# Minibinder mutations against a SAV-6107-like HEPN domain protein

The target was a SAV-6107-like HEPN domain-containing protein from Actinomycetes.

Target sequence: MTATVPRPTRTTNPRPVPAPVADPQVGDLLDRCRTGLLTAGNATSAADRFATAHLAALRAAAAMLAARPLPARRTRLRSVWDIVPLVAPELAEWCQFFAATARRRAALERGSAQVSPREADDLVRQVGLFLDDVTARLGLPPVTSAPPLLRPVVC

Starting minibinder: MSEKEKAIRELLKKAIKELKEKGRDEISQPLIGNLAFAIALAGTEEEIEEAKKGNKPYAEFIKALRTGDLEKALELLEKILEEEEEQ

Modelled complex:
């Protein structure tokens, strides 16, 4: 006897939130993004701040990848920023921005570029906004309920 | 090799085996989860430099993860695992 009323309805959104509670990896990655932003804010050089902020962004992106199923289609592994839009197309503009950031970071490693303190501070701020967006889309409480990184806005 | 390195390598061995069996067009959720966890373990520039002193091939793998270059990270891991199997 298996006659039970099905739970899902056609107009109900998929259950977006319960998986993060049942999957501690997602919450841990978001926490590590937040901690990474604090570390970046305290970095002593602009180059270190920039690199640390980008790593923090990768942790938030990883949380999105861990939380959402991959589509069953052709996917070639290249970079995190190429894969995130497959599970979160709404983040595609963020991913384009961070892909450019990753290329800038590679140039810094080669010694062919520098980053100013202003550019590094701006990246920290942008990663904070990205973390907020990812957290909201995963249906989790805002991780920015703590004070944001206190940098004056130029302009 | 540290316990953290051993745990990461064991998780990723299954991911590499799956990629070889199914091809790169069928990336699974376990593979993504393992890569996400490895990214979470990546540290600051200082922490990575210290890891390089202890295990250079592993440090290069972590460096690739830290930049988000999954293709390079998996290539490096495959080479590390192949060298182990040639014993």

All structures and outcomes here were computed, not measured in an experiment.

## Trial 1: F37L/G68V/L70A

The binder's Phe37 grazed target Gln25, and its Gly68 formed a backbone hydrogen bond with target Val80. Binder Leu70 packed against the target's Leu77, Ser79 and Val80 and paired backbones with Arg78. The predicted binding outlook for F37L/G68V/L70A was strongly negative.

The variant could not be placed reliably on the target. Valine may have strained the glycine loop while alanine removed nonpolar packing, but the effects could not be separated.

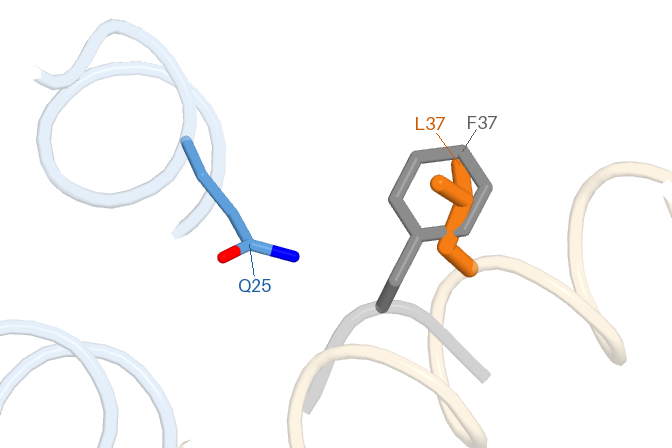
F37L overlaid on the parent pose near target Gln25, with the old side chain gray, the new one orange and the target blue. Only one of the repeated predictions is pictured each time, with dashes for its possible hydrogen bonds; the text counts only contacts that most of the models share.

## Trial 2: A36Y/G68Q/E71I

Binder Ala36 rested against target Ala62, Gly68 bonded to target Val80, and Glu71 met target Arg78 through packing and a backbone bond. With A36Y/G68Q/E71I, the target was predicted to find the binder a far looser partner.

Again no dependable pose emerged. Both variants had replaced Gly68, suggesting that this loop needed glycine's flexibility, although the bulky tyrosine could also have interfered.

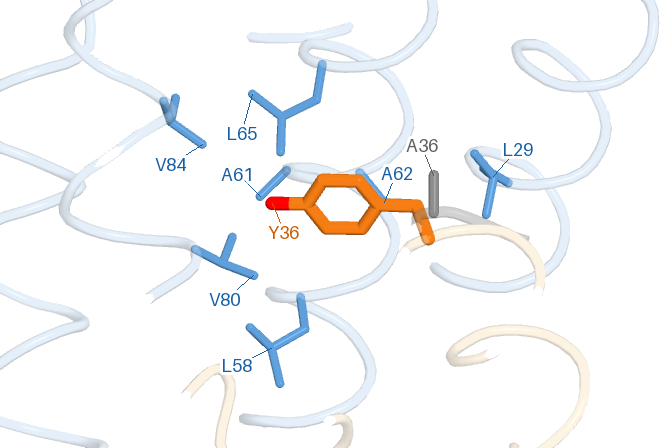
A36Y overlaid on the parent pose among target Leu58, Ala62, Leu65 and Val80.

## Trial 3: E26N/A36L

Binder Glu26, in a loop, had no lasting target contact, while Ala36 in helix 2 touched target Ala62. In the predictions, E26N/A36L appeared to boost binding, and it became the parent sequence.

Asn26 packed against target Arg74, and Leu36 reached target Leu65 as well as Ala62, though binder Ile39 lost target Leu58. Leucine plausibly filled this nonpolar patch better than alanine, but either mutation could have contributed.

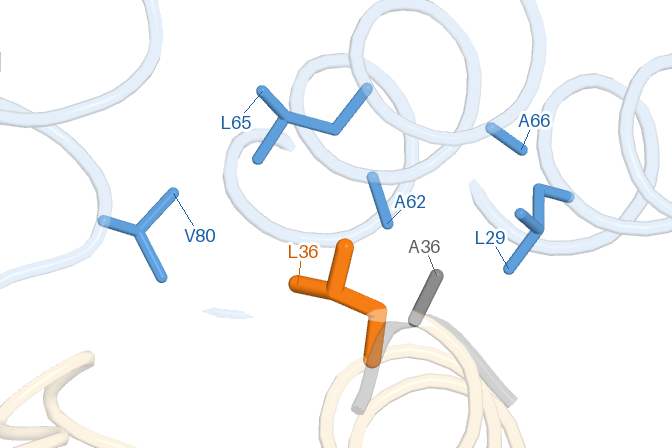
A36L beside target Ala62, Leu65 and Ala66.

## Trial 4: A42L/K63N/T67S

The backbone of binder Ala42 bonded to target Arg59. In helix 4, Lys63 brushed target Glu109, and Thr67 lay loosely near several target residues, including Arg105. The computed binding outlook for A42L/K63N/T67S was positive, and all three were carried forward.

Leu42 kept the backbone bond and added packing on target Leu55. Asn63 hydrogen-bonded to target Arg105 and Glu109, Ser67 bonded to Arg105, and binder Lys52 gained a salt bridge to Glu109. Small polar side chains seemed to suit this charged patch.

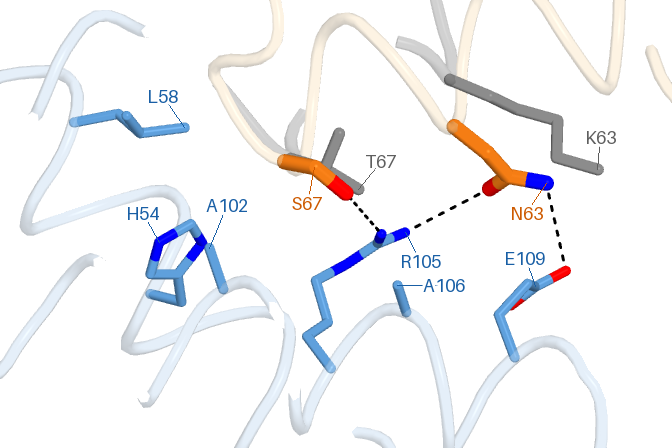
T67S and K63N near target Arg105 and Glu109.

## Trial 5: F37Q

Binder Phe37 in helix 2 still only skimmed target Gln25. With F37Q, the target was expected to find the binder a tighter partner, so the parent sequence took on this mutation.

Gln37 hydrogen-bonded to target Gln25, while binder Ile32 shifted from target Leu65 to Leu70. As the sole mutation, F37Q earned the credit, probably because an amide offered Gln25 a polar partner that a phenyl ring could not.

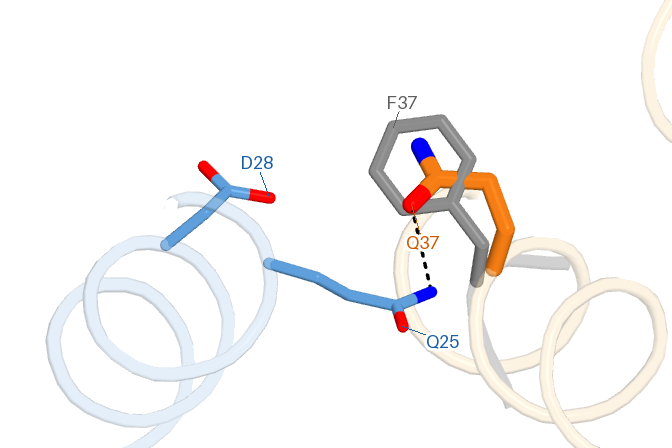
F37Q beside target Gln25 and Asp28.

## Trial 6: I27L/A40G

Binder Ile27 packed against the target loop at Leu70, Thr75, Arg76 and Leu77 and paired backbones with Thr75. Ala40's backbone bonded to target Arg32. As modelled, I27L/A40G appeared to compromise binding and was dropped.

Leu27 traded target Arg76 for Ile83, binder Asn26 lost target Arg74, and Gly40 kept its bond. Leucine's different branching may have fitted the loop less well, or glycine may have loosened helix 2.

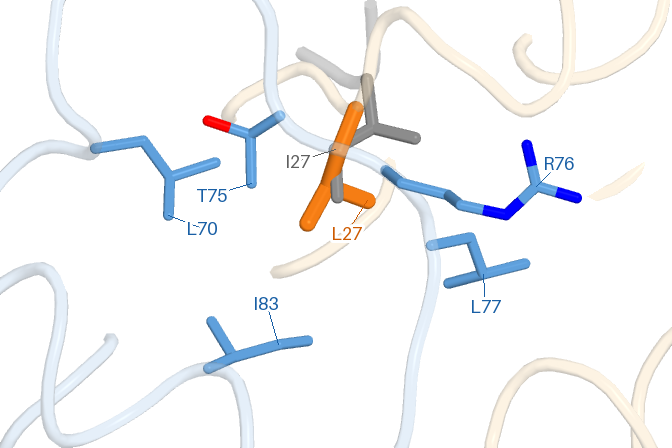
I27L among target Leu70, Thr75, Arg76, Leu77 and Ile83.

## Trial 7: R24Y/I27L/A40G

Binder Arg24 paired backbones with target Leu77, Ile27 lay against the same target loop, and Ala40 bonded to target Arg32. The predicted binding outlook for R24Y/I27L/A40G was negative, leaving the parent sequence unchanged.

All three positions kept their contacts, and Leu27 added target Ile83, although binder Leu19 lost target Leu77. The contacts offered little explanation, but the repeated I27L/A40G pair was the likelier cause.

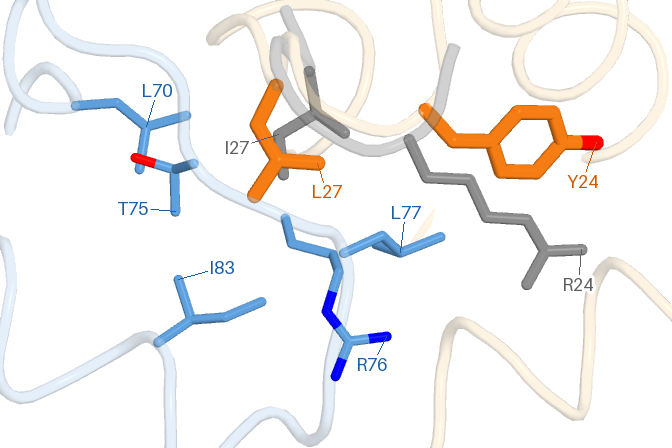
I27L and R24Y near target Thr75, Arg76 and Leu77.

## Trial 8: R24Y/G33N/L74V

Binder Arg24 held its backbone bond to target Leu77, while Gly33 and Leu74 only grazed target Gln25 and Leu77, respectively. With R24Y/G33N/L74V, the target was predicted to find the binder a tighter partner, and this became the parent sequence.

Tyr24 preserved the bond, Asn33's backbone bonded to target Gln25, and Val74 packed on target Leu77. Binder Asp25 gained a salt bridge to target Arg74 and a backbone bond to Thr75. Removing a positive charge beside this arginine-rich loop may have helped, though no mutation was isolated.

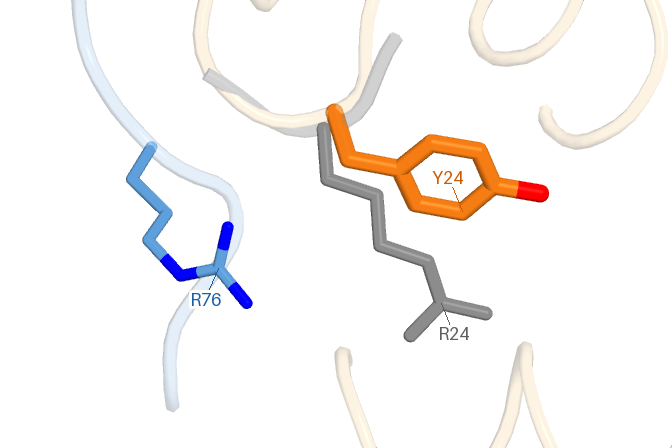
R24Y beside target Arg76.

## Trial 9: Y58F/K72E

Neither binder Tyr58 in helix 4 nor Lys72 in helix 5 touched the target consistently. In the predictions, Y58F/K72E appeared to weaken binding, and it was set aside.

The new residues also stayed clear of the target, so the contacts did not explain the result.

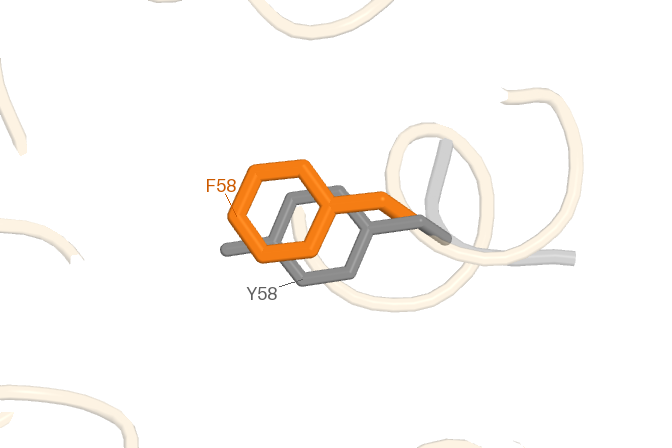
Y58F, with no target residue close enough to draw.

## Trial 10: K13R/I27L/E60D

Binder Lys13 and Glu60 had no persistent target contacts, whereas Ile27 lay against target Leu70 and Thr75 through Leu77. The computed binding outlook for K13R/I27L/E60D was negative, and the parent sequence stood.

Arg13 and Asp60 remained off the interface. Leu27 lost target Leu70, binder Leu36 lost target Ala66, and binder Ile39 lost its backbone bond to target Arg59. With Ala40 intact this time, suspicion shifted toward I27L.

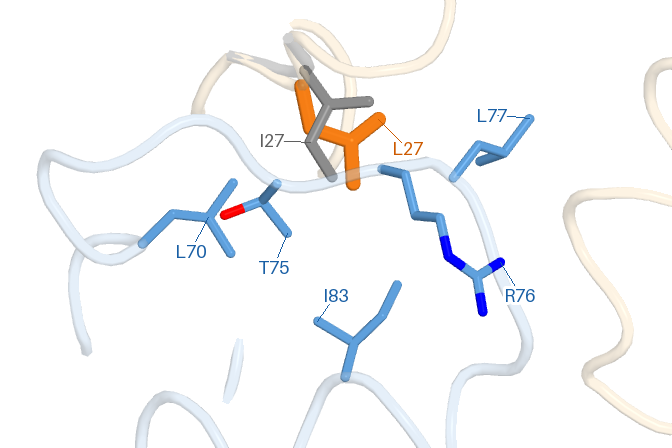
I27L near target Leu70, Thr75, Arg76 and Leu77.

## Trial 11: L31A/A40G/K52R

Binder Leu31 brushed target Leu77, Ala40's backbone bonded to target Arg32 and Arg59, and Lys52 formed a salt bridge with target Glu109. With L31A/A40G/K52R, the target was expected to find the binder an essentially unchanged partner, and the mutations were not kept.

Ala31 made no steady contact, Gly40 retained only the Arg32 bond, and Arg52 preserved the salt bridge. Either positive side chain seemed to serve, and A40G looked less likely to have caused the earlier declines.

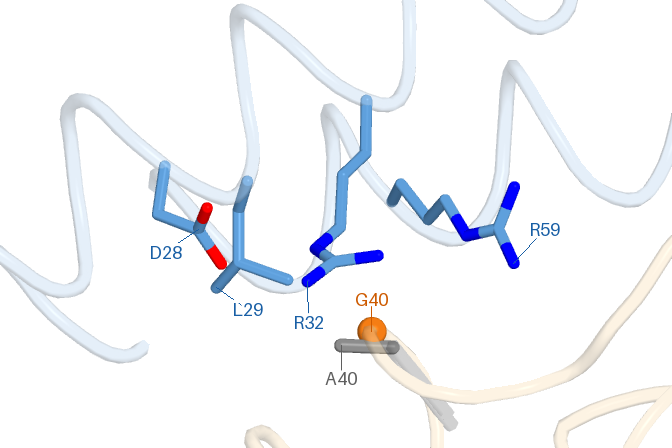
A40G near target Leu29, Arg32 and Arg59.

## Trial 12: A7K/I27L

Binder Ala7 in helix 1 had no regular target contact, while Ile27 packed against target Leu70, Thr75, Arg76 and Leu77. As modelled, A7K/I27L appeared to compromise binding and was discarded.

Lys7 stayed off the interface, and Leu27 lost target Arg76 and Leu77. Every variant containing I27L had fared worse, suggesting that isoleucine's β-branched shape suited this loop, although the mutation was never tested alone.

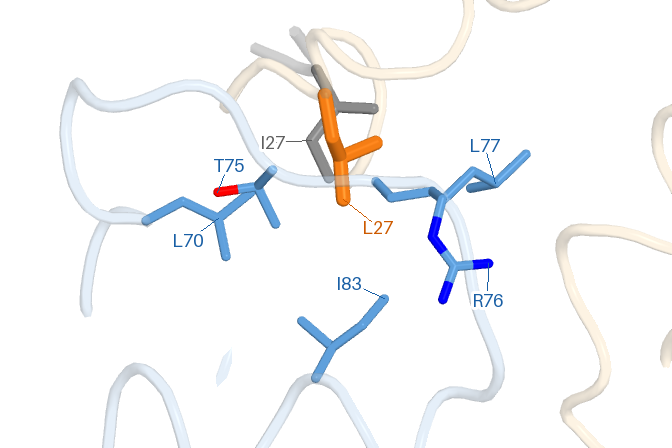
I27L beside target Leu70, Thr75, Arg76 and Leu77.

## Trial 13: N26H/I32L/L70V

Binder Asn26 packed on target Arg74 and paired backbones with Thr75. Ile32 lightly touched nearby nonpolar target residues, and binder Leu70 packed on target Leu77 and Val80. The predicted binding outlook for N26H/I32L/L70V was strongly negative, so the parent sequence remained.

His26 only skimmed the target loop. Val70 lost target Val80 but gained a backbone bond to Arg78, and Leu32 packed on target Leu70 and Ile83. Losing Asn26's hold and shortening residue 70 probably outweighed the additions.

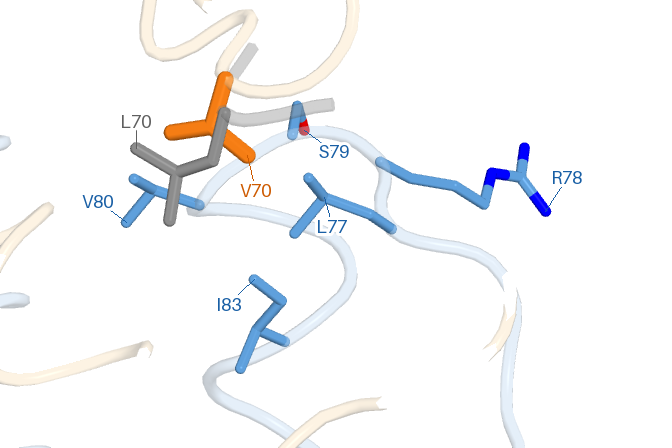
L70V near target Leu77, Arg78 and Val80.

## Trial 14: N26Q/S28V/Q37W

Binder Asn26 held target Arg74 and Thr75, Ser28 grazed target Leu70, and Gln37 bonded to target Gln25. With N26Q/S28V/Q37W, the target was predicted to find the binder a looser partner, and the variant was dropped.

Trp37 kept the hydrogen bond and packed on target Gln25, Asp28, Leu29 and Arg32. However, Gln26 and Val28 made no stable contacts, and binder Tyr24 and Asp25 lost their backbone bonds to the target. Disrupting the loop pairing likely cost more than tryptophan added.

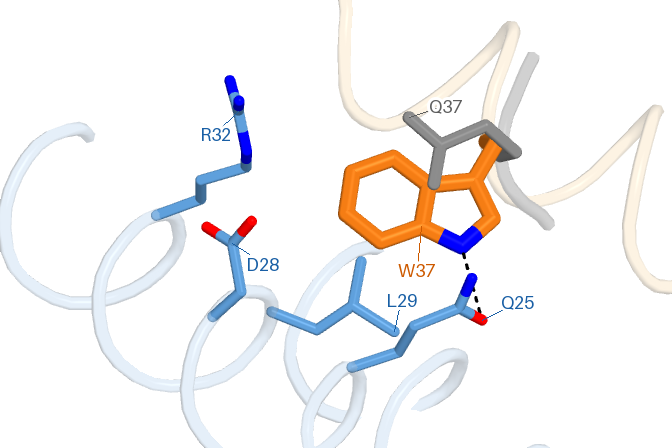
Q37W beside target Gln25, Asp28, Leu29 and Arg32.

## Trial 15: L19F/Y24F/L35H

Binder Leu19 and Leu35 both brushed target Leu77, and Tyr24 paired backbones with it. In the predictions, L19F/Y24F/L35H appeared to compromise binding severely, and it was not retained.

Phe24 packed on target Leu77 but lost the backbone bond, while Phe19 and His35 made no lasting contact. Binder Asn26 also lost its bond to target Thr75. Replacing the leucines may have disturbed the binder's own packing beneath this loop.

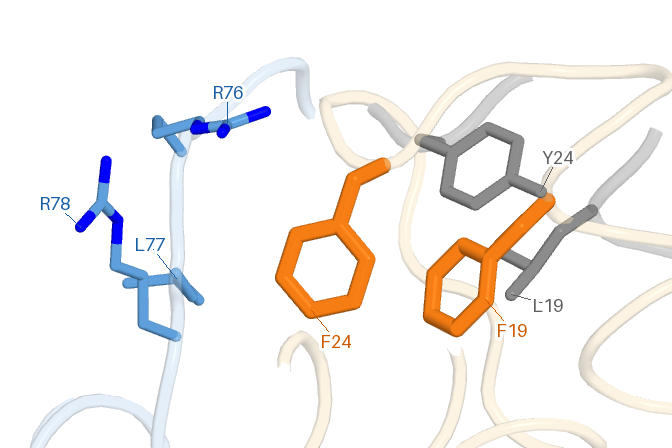
Y24F and L19F near target Arg76, Leu77 and Arg78.

## Trial 16: E45L/R66M/E71R

Binder Glu45 sat near target Asp48, and Arg66 near target Arg105, both pairings of like charges. Glu71 formed a salt bridge with target Arg76 and packed on Leu77. The computed binding outlook for E45L/R66M/E71R was positive, and all three were kept.

Leu45 packed on target Asp48 and Ala51, and Met66 on Arg105. Arg71 kept the Leu77 contact without the salt bridge, and binder Asp25 lost its bridge to target Arg74. Relieving the repulsions plausibly outweighed these losses, though individual contributions were unresolved.

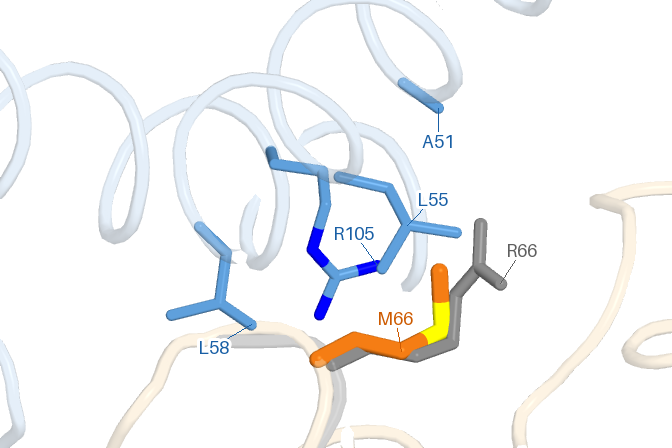
R66M near target Leu55, Leu58 and Arg105.

## The final design and what the target favors

The best design came from trial 16 and carried R24Y/E26N/G33N/A36L/F37Q/A42L/E45L/K63N/R66M/T67S/E71R/L74V. It had a confidently modelled interface and was predicted to bind far better than the starting design.

Final sequence: MSEKEKAIRELLKKAIKELKEKGYDNISQPLINNLLQAIALLGTLEEIEEAKKGNKPYAEFINALMSGDLRKAVELLEKILEEEEEQ

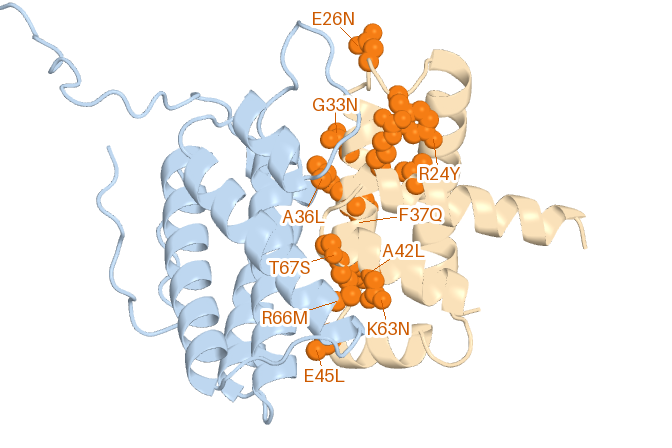
The final complex, with the target pale blue, the binder pale orange and the mutated side chains as orange spheres.

The predictions favored a close fit to the target loop from Arg74 to Val80. Binder Tyr24, Asn26, Ile27 and Gly68 paired with its backbone, while nonpolar side chains at binder positions 19, 27, 70 and 74 gathered around target Leu77.

Against the target helices, they favored leucine at binder position 36 for Ala62, Leu65 and Ala66, and a hydrogen-bonding side chain such as glutamine at 37 for Gln25. Near target Arg105 and Glu109, they favored small polar residues at binder positions 63 and 67 and a positive charge at 52. Uncharged, nonpolar residues suited positions 45 and 66, where like charges had faced each other.

The predictions argued against replacing binder Gly68, shortening its Leu70, swapping Ile27 for leucine, enlarging Asn26, or placing aromatic rings at 19 and 35. Each warning came from combined mutations, so none was established individually. Extra packing elsewhere did not rescue variants that lost their backbone pairing with the target loop.